A nanobody against the C-terminal domain of bacterial CinA type S

The surface covered by this nanobody, on the C-terminal domain of CinA type S, consisted of one face of a helix and a neighbouring stretch of loop and helix. It presented arginines and histidines alongside small serine, threonine and glycine residues. Nothing here was measured; all structures and outcomes are computed predictions.

Target sequence: MDPRLDAEALAGVIGTDFQARTRRLLHQLSGTGRMLATAESCTGGLLASLFTDIPGASHVLDRGLVVYSLRAKQDLLGVPEEMLETHGAVSKPVAVAMAEALVRQDGPDIGVSITGYADTGPEPGLVHMAVAHAGGDTVHRVRRFGTVGRGAVRLRTLSAALDLLEETL

Starting nanobody: QVQLVESGGGLVQPGGSLRLSCVASGFTFGGDVVNWFRQAPGKEREFVAGVSGEYDATYYADSVKGRFTVSRDDAKNTVYLQMNSLKPEDTGVYYCKRISFELDSFLWGQGTQVTVSS

Here is the predicted structure of the unmutated complex.
């Protein structure tokens, strides 16, 4: 069998550290009876993919939304148009609004948002993220990774998102 | 046949204690997550406490923290819920739920009634 076609072959691309952290998070969320949703822009669904790469993720991950355009953020998450116009899509208010929208709709207990510039835009490497808890506080985090390339920004963002999620559980 | 059987429920006065048991038949808990939920009449089923076998970690809803303790005995293939300082609002049917990440499946028990009343 070609190991590149095996389901575990994604570990070679993503890295086993991400899988171990994600598995522990899923067990913790499951052990508290909580569900998680994600909303991603610059990471393009990679955060949701970390979770779905773990067998049994359906017990915890409710949904993953990729909201790459301004319109998608409005349509799927209800981010106000004037908020996007005033602060820009890559901003604290938008990251917070995205995360809170995930938990507002009678489903997941935790919402994780990512909005940032991976390679292009006014500040490559600028990434805002937030973790919202139903009935609790929303915690925001910003990172400025610099001009390190699209792949590096995306991977560093995944690590930072997992850090934030780990710190708020 | 694979099943979970809860026992240990009953009628108790406020301030009393009960210990619930959740016994697995046809499989072992191993690294599985085992949660306790409860459902009061006319209300949604709510999380009470949980344990992860893989990480040896326990979790509690805020409403029971400090009063309830979840534990497991692998030799008896049993998960326990020790409930102390019981209140009328703890009344309900208590269910255990096993979540298997390896099998991508879950299993509910049939429930055991807990009634806290003066």
């Amino acid at each position: 069998m070609d190991p590149r076609l095996d389901a575990e072959a994604l570990a070679g691309v993503i890295g086993t550290d991400f899988q171990a952290r994600t598995r522990r998070l899923l067990h913790q969320l499951s052990g508290t009876g909580r569900m998680l949703a994600t909303a991603e822009s610059c990471t393009g669904g990679l955060l949701a993919s970390l979770f779905t790469d773990i067998p049994g993720a359906s017990h915890v991950l409710d949904r993953g939304l990729v909201v790459y355009s301004l319109r998608a953020k409005q349509d799927l998450l209800g981010v106000p148009e004037e908020m996007l116009e005033t602060h820009g899509a890559v901003s604290k208010p938008v990251a917070v609004a995205m995360a809170e929208a995930l938990v507002r709709q009678d489903g997941p207990d935790i919402g994780v948002s990512i909005t940032g510039y991976a390679d292009t835009g006014p500040e490559p490497g600028l990434v805002h993220m937030a973790v919202a808890h139903a009935g609790g506080d929303t915690v925001h985090r910003v990172r400025r990774f610099g001009t390190v390339g699209r792949g590096a920004v995306r991977l560093r963002t995944l690590s930072a998102a997992l850090d934030l999620l780990e710190e708020t559980l | 046949q694979v099943q979970l059987v809860e026992s240990g429920g009953g009628l108790v006065q406020p301030g009393g204690s009960l210990r619930l048991s959740c016994v697995a038949s046809g499989f072992t808990f191993g690294g599985d997550v085992v949660n306790w939920f409860r459902q009061a009449p006319g209300k949604e089923r709510e999380f009470v406490a949980g344990v992860s076998g893989e990480y040896d970690a326990t979790y509690y809803a805020d409403s029971v923290k400090g009063r309830f303790t979840v534990s497991r005995d692998d030799a008896k293939n049993t998960v326990y819920l020790q409930m102390n300082s019981l209140k009328p609002e703890d009344t309900g049917v208590y269910y255990c739920k096993r979540i298997s990440f390896e099998l991508d499946s879950f299993l509910w028990g049939q429930g055991t009634q807990v009634t806290v009343s003066s």

Numbering is sequential along each chain and follows no antibody scheme. In the starting model, the binder's CDR2 loop met target Arg23, Arg24 and His27, while CDR1 and framework Phe47 lay around target Gly31. CDR3 reached from that helix across to target Gly56 and His59. Each variant was made by mutating the working design, meaning the best nanobody up to that point.

1. Thr58 to Ile was paired with Ser105 to Thr. Thr58, in CDR2, had no lasting contact with the target, while Ser105, in CDR3, hydrogen-bonded through its backbone to target His59. This variant was predicted to bind better and became the working design. Thr105 kept the backbone bond and Ile58 stayed out of steady contact, so the contacts did not explain the gain.

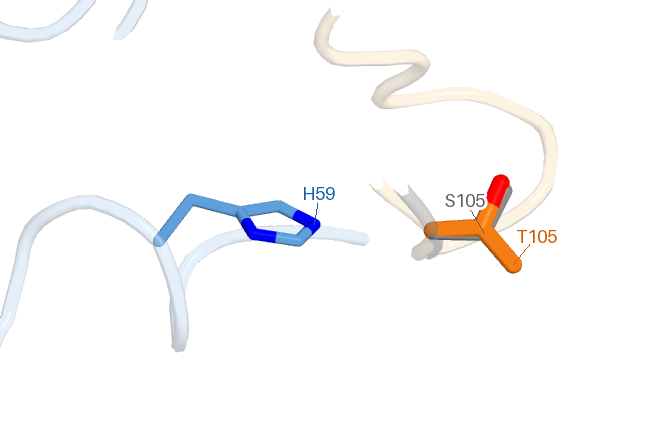
Ser105 to Thr beside target His59, with the old side chain in gray, the new one in orange and the target in blue. Dashes in these pictures mark polar contacts in a single prediction; the text goes by what most predictions agree on, which may be fewer bonds.

2. Phe101 to Tyr and Thr105 to Glu both fell in CDR3. Phe101 had rested against target Leu26, His27, Ser30 and Gly56, and Thr105 had held the backbone bond to target His59. Predicted affinity declined sharply from the working design. No reliable binding arrangement emerged. The added hydroxyl may have fitted poorly, although the new charge could also have been responsible.

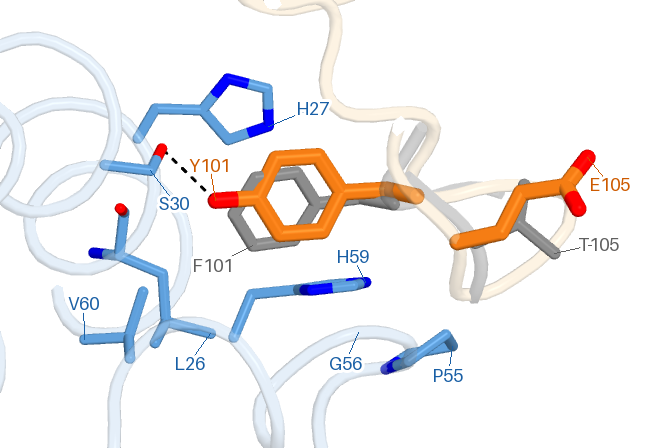
Phe101 to Tyr and Thr105 to Glu, near target Leu26, His27, Ser30 and His59.

3. Val33 to Ile, Asn35 to Gln, Glu54 to Arg and Ile99 to Val came together. Val33 had touched target His27 and Ser30, Asn35 target Ser30 and Gly31, and Ile99 target His59. Glu54 had formed a salt bridge with target Arg23 and a hydrogen bond with target His27. The effect was to reduce modelled binding greatly. Ile33 and Val99 kept their contacts, and Gln35 still bonded to the target's Ser30 backbone but left Gly31. Arg54 put a positive charge beside target Arg23, and binder Ser52 lost its bond to target His27. Charge repulsion was the likeliest cause, though it was not isolated.

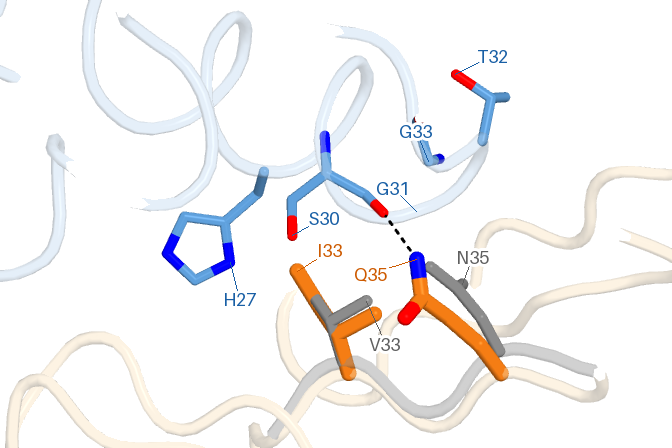
Asn35 to Gln and Val33 to Ile, near target His27, Ser30 and Gly31.

4. Tyr55 to Phe accompanied Phe101 to Gln. Tyr55 had lain against target Arg24 and His27, hydrogen-bonding to the arginine's backbone, and Phe101 had spanned the target's helix and Gly56 loop. Taken together, the mutations appeared strongly to disfavor predicted binding. The nanobody could not be placed with confidence, perhaps because one position lost a bonding hydroxyl and the other an aromatic ring.

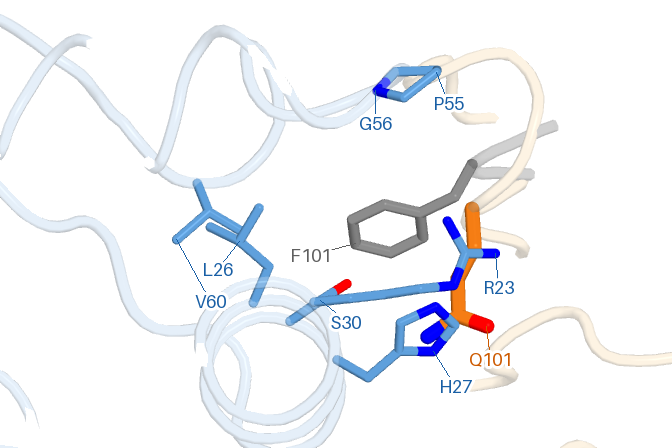
Phe101 to Gln, overlaid on the earlier design's pose, near target Leu26, His27 and Gly56.

5. Tyr59 to Arg was combined with Phe101 to Tyr. Tyr59 had covered target Gln28, Gly31 and Thr32, and Phe101 had sat by target Leu26 and His27. The variant was predicted to bind far worse, and its position was uncertain. A second setback involving Tyr101 suggested that the site disliked a hydroxyl, but arginine may also have suited this basic helix poorly.

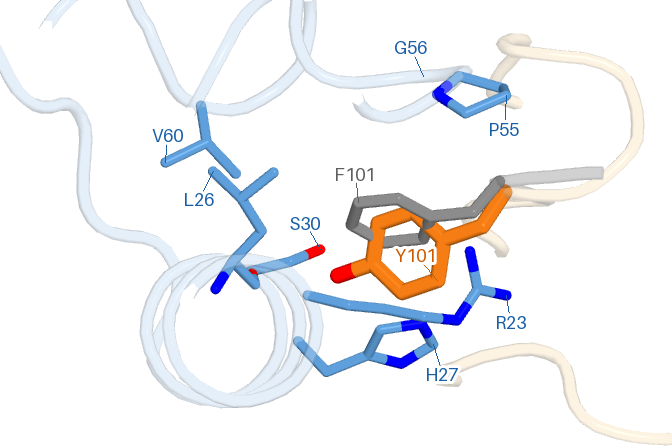
Phe101 to Tyr, overlaid on the earlier design's pose, near target Leu26, His27 and Ser30.

6. Tyr55 to Gln joined Ser100 to Asn, Asp104 to Ser and Phe106 to Tyr. Tyr55 had contacted target Arg24 and His27, and Asp104 target Gly56 and Ser58. Phe106 had leaned on target His59, which Ser100 only grazed. Computed affinity fell far below that of the working design. No dependable complex resulted, suggesting that Phe101 could not hold the interface without support from other positions.

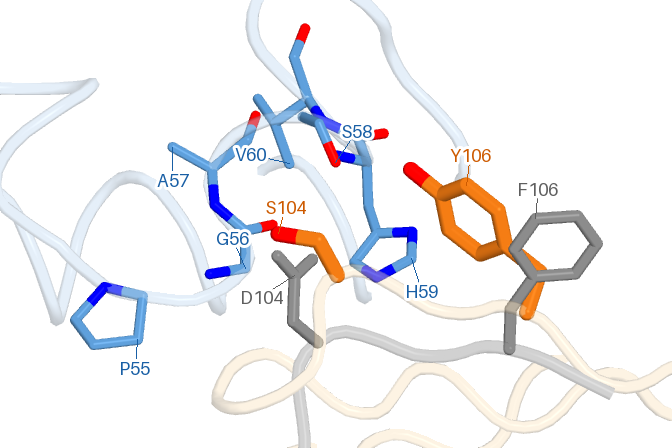
Asp104 to Ser and Phe106 to Tyr, overlaid on the earlier design's pose, near target Gly56, Ser58 and His59.

7. Tyr55 to Phe and Phe101 to Trp altered two rings that had both touched target His27. Their effect was a large reduction in predicted binding, with no clear binding geometry. Keeping both positions aromatic was not enough, possibly because tryptophan was too bulky or the tyrosine hydroxyl was missed.

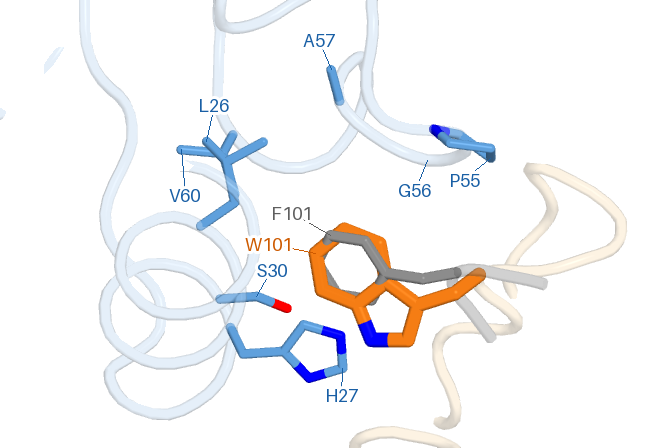
Phe101 to Trp, near target Leu26, His27, Ser30 and Gly56.

8. Tyr59 to Gly came with Phe101 to Trp, replacing the rings that had met target Gln28, Gly31 and Thr32, and target Leu26, His27, Ser30 and Gly56, respectively. Together they appeared to weigh heavily against modelled binding. The new contacts could not be trusted. Tryptophan again may have crowded its site, while glycine removed packing surface and could have loosened the backbone.

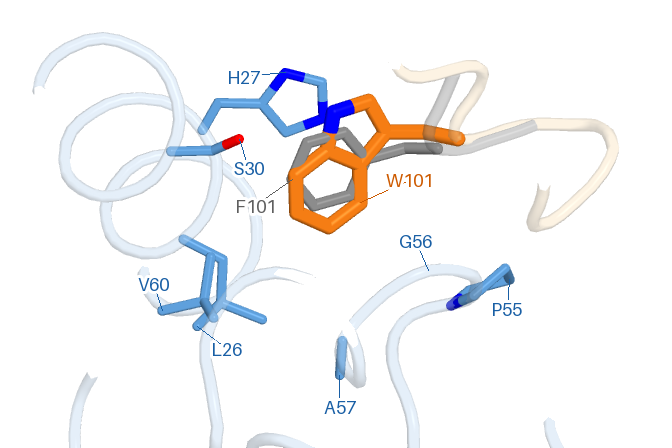
Phe101 to Trp, with target residues including His27, Pro55, Gly56 and Val60.

9. Glu54 to Asp was paired with Phe106 to Gln. Glu54 had engaged target Arg23 and His27, and Phe106 target His59. This variant was expected to bind worse. Asp54 kept the salt bridge and still touched target His27, but no longer hydrogen-bonded to it. Gln106 stayed against target His59, and binder Tyr55 gained a bond to target Arg23. The shorter acid or the missing ring could explain the decline.

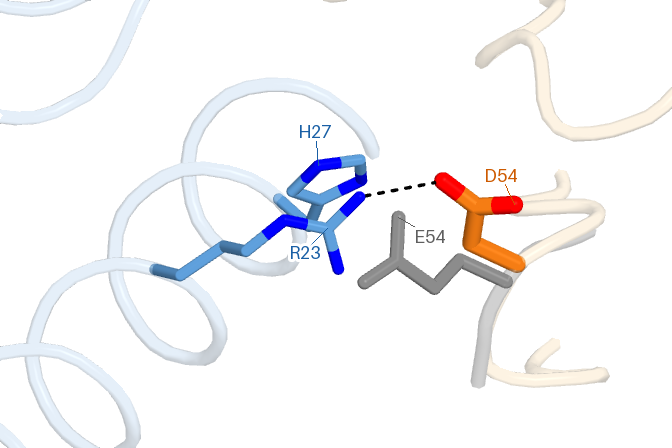
Glu54 to Asp, beside target Arg23 and His27.

10. Ser52 to Gly accompanied Phe101 to Leu. Ser52 had hydrogen-bonded to target His27, which Phe101 also touched. Predicted affinity dropped steeply, and the model settled on no convincing placement. Leucine retained hydrophobicity without a flat ring, and glycine had no hydroxyl, so either could have weakened the hold on that histidine.

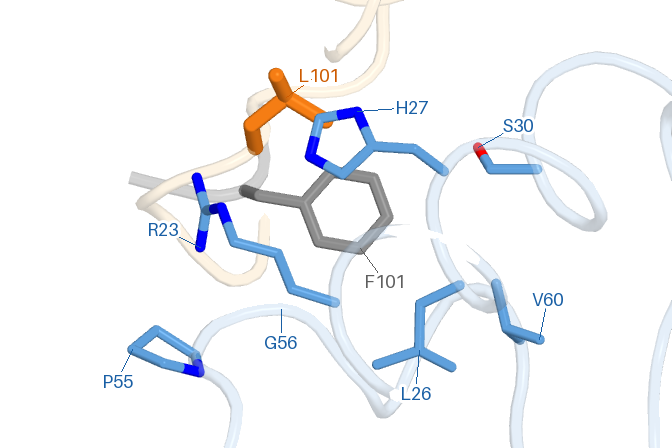
Phe101 to Leu, overlaid on the earlier design's pose, near target Leu26, His27 and Ser30.

11. Glu54 to Trp and Tyr55 to Gln changed CDR2 neighbours that had engaged target Arg23, Arg24 and His27. They cut computed binding severely and left the orientation in doubt. Removing the acid that paired with an arginine, along with the adjacent tyrosine ring, plausibly undid this side of the interface.

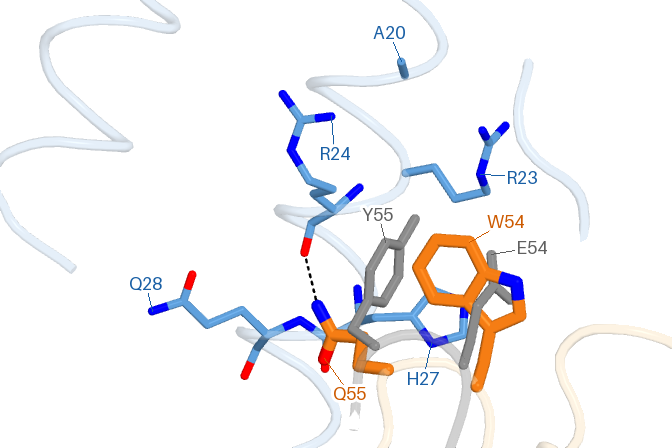
Tyr55 to Gln and Glu54 to Trp, near target Arg23, Arg24 and His27.

12. Gly31 to Pro, in the binder's CDR1, came with Ser100 to Ala. The old residues had only brushed target His27 and His59, respectively. As a pair, the mutations appeared highly unfavorable to predicted binding, and gave no reliable complex. Such light contacts did not explain the loss, though proline may have distorted the loop.

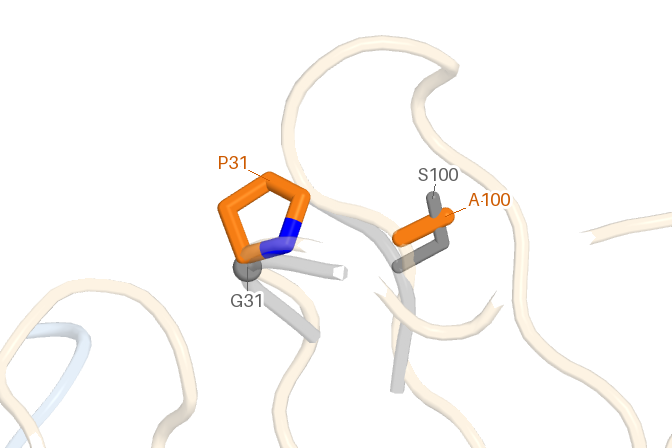
Gly31 to Pro and Ser100 to Ala, with no target residue near enough to be drawn.

13. Phe101 to Pro was combined with Asp104 to Tyr. Both old residues had touched target Gly56, and Asp104 had hydrogen-bonded to target Ser58. The variant was predicted to bind far worse, with no well-defined position. Proline removed the ring and may have reshaped CDR3, while tyrosine put bulk where a small acid had fitted.

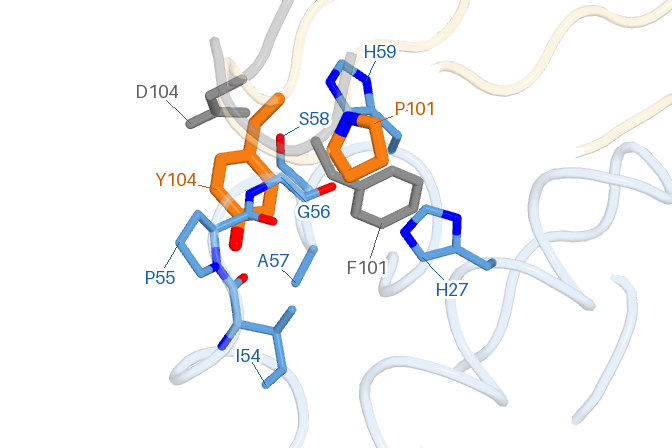
Asp104 to Tyr and Phe101 to Pro, overlaid on the earlier design's pose, near target His27, Gly56 and Ser58.

14. Ser52 to Asp and Ala57 to Lys both lay in CDR2. Ser52 had hydrogen-bonded to target His27, and Ala57 had no regular partner. Predicted affinity improved, and both mutations entered the working design. Asp52 kept the bond and also packed against the histidine, while binder Glu54 no longer hydrogen-bonded to it. Lys57 made no steady contact, so Asp52 seemed the likelier contributor, although the two were not separated.

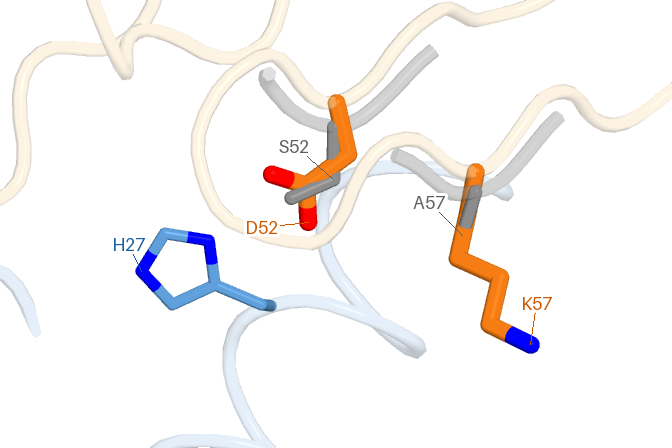
Ser52 to Asp and Ala57 to Lys, with target His27.

15. Glu54 to Asp, Tyr59 to Leu, Phe101 to Asn and Asp104 to Glu came together. Glu54, Tyr59 and Phe101 had lined the target helix between Arg23 and Thr32, and Asp104 had bonded to target Ser58 and the Gly56 backbone. The set greatly reduced modelled binding, leaving no trustworthy contacts. Loss of Phe101 fitted the earlier pattern, but could not be singled out.

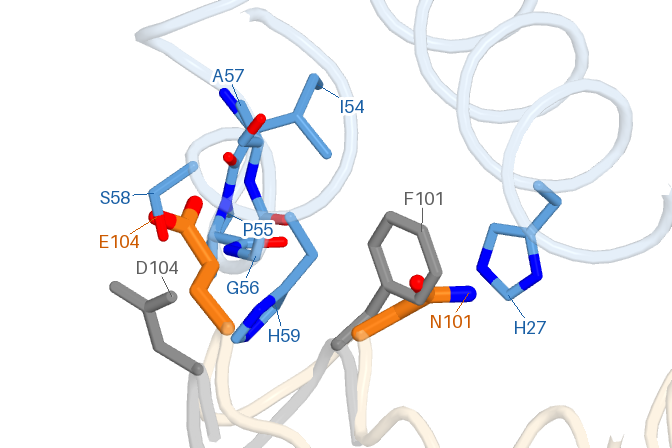
Asp104 to Glu and Phe101 to Asn, overlaid on the earlier design's pose, near target His27, Gly56 and Ser58.

16. Val33 to Ile joined Lys57 to Asp, Tyr59 to Asn and Asp104 to Glu. Val33 had touched target Ser30, and Lys57 nothing consistently. Tyr59 had covered target Gln28, Gly31 and Thr32, and Asp104 had bonded to target Gly56 and Ser58. Taken together, the mutations appeared to favor predicted binding, and all were carried forward. Asp57 formed a salt bridge with target Arg24, and Ile33 reached target His27, Ser30 and Gly31. Asn59 touched only target Thr32, while Glu104 lost the hydrogen bonds and lay against target Pro55 and Gly56. Target His59 gained a bond from the binder's Ser100 backbone and packing from Phe101. The new charge pair and fuller packing plausibly outweighed the lost contacts.

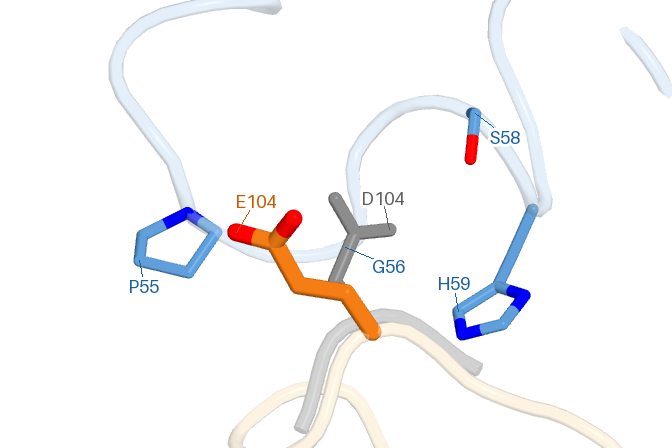
Asp104 to Glu, near target Pro55, Gly56, Ser58 and His59.

17. Tyr55 to Glu was paired with Thr105 to Leu. Tyr55 had rested on target Arg24 and His27, while Thr105 by then only skimmed target His59. Computed affinity declined sharply, and the binding mode was unresolved. An acid near the target's arginines may have been no substitute for ring packing, although leucine could also have disturbed CDR3.

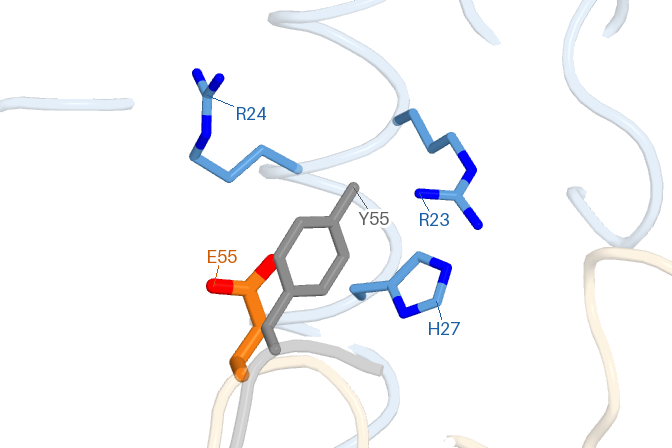
Tyr55 to Glu, near target Arg23, Arg24 and His27.

18. Glu54 to Trp, Tyr55 to Arg, Phe101 to Leu and Phe106 to His came together. The old residues' partners had included target Arg23, Arg24, Leu26 and His59, respectively. The effect was a large loss of predicted binding, with no credible placement. A lost salt bridge, altered aromatic packing and a positive charge near the target's arginines could all have contributed.

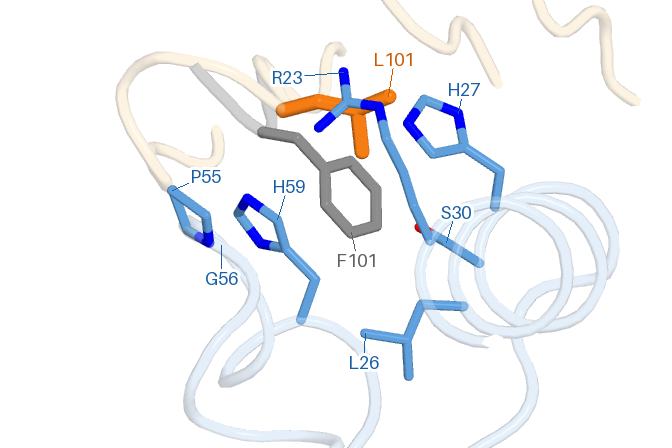
Phe101 to Leu, overlaid on the earlier design's pose, near target Leu26, His27 and His59.

The best design overall was variant 16, which was predicted to bind far better than the starting nanobody. Relative to the start, it carried Val33 to Ile, Ser52 to Asp, Ala57 to Asp, Thr58 to Ile, Tyr59 to Asn, Asp104 to Glu and Ser105 to Thr.

Final nanobody: QVQLVESGGGLVQPGGSLRLSCVASGFTFGGDIVNWFRQAPGKEREFVAGVDGEYDDINYADSVKGRFTVSRDDAKNTVYLQMNSLKPEDTGVYYCKRISFELETFLWGQGTQVTVSS

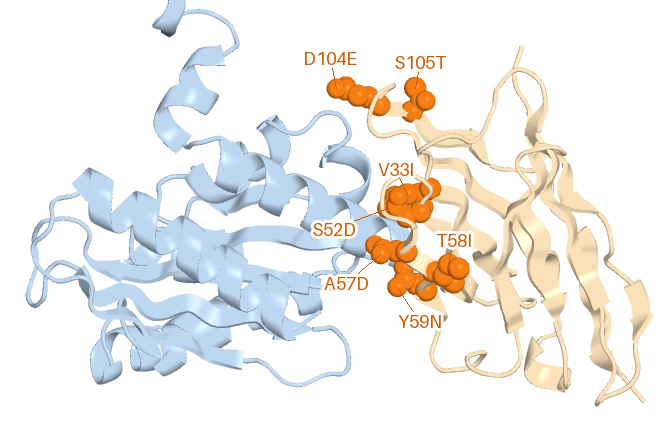
The whole final complex, with the target in pale blue, the binder in pale orange and side chains that differ from the start as orange spheres.

The predictions favored an acidic CDR2 facing the target's basic helix, with binder Glu54 paired to target Arg23, Asp57 paired to target Arg24, and Asp52 hydrogen-bonded to target His27. They also favored keeping the binder's aromatic side chains: Phe101 between the target's helix and Gly56 loop, Tyr55 on target Arg24 and His27, and Phe106 on target His59. Every variant that replaced Phe101 or Tyr55 fared far worse, even with another ring, although neither was ever changed alone.

Around this core, the preferred binder placed aliphatic Ile33 by target Ser30 and Gly31, Asn35 at the target's Ser30 backbone, and Ile99 by target His59. Binder Phe47, on target Gly31 and Thr32, and Glu102, paired with target Arg23, were never varied. A smaller polar residue at binder position 59 and a longer acid at 104 were accepted in combination with other mutations. The predictions argued against positive charge near the target's arginines, against replacing Glu54 or the central rings and, more tentatively, against introducing proline into the binding loops.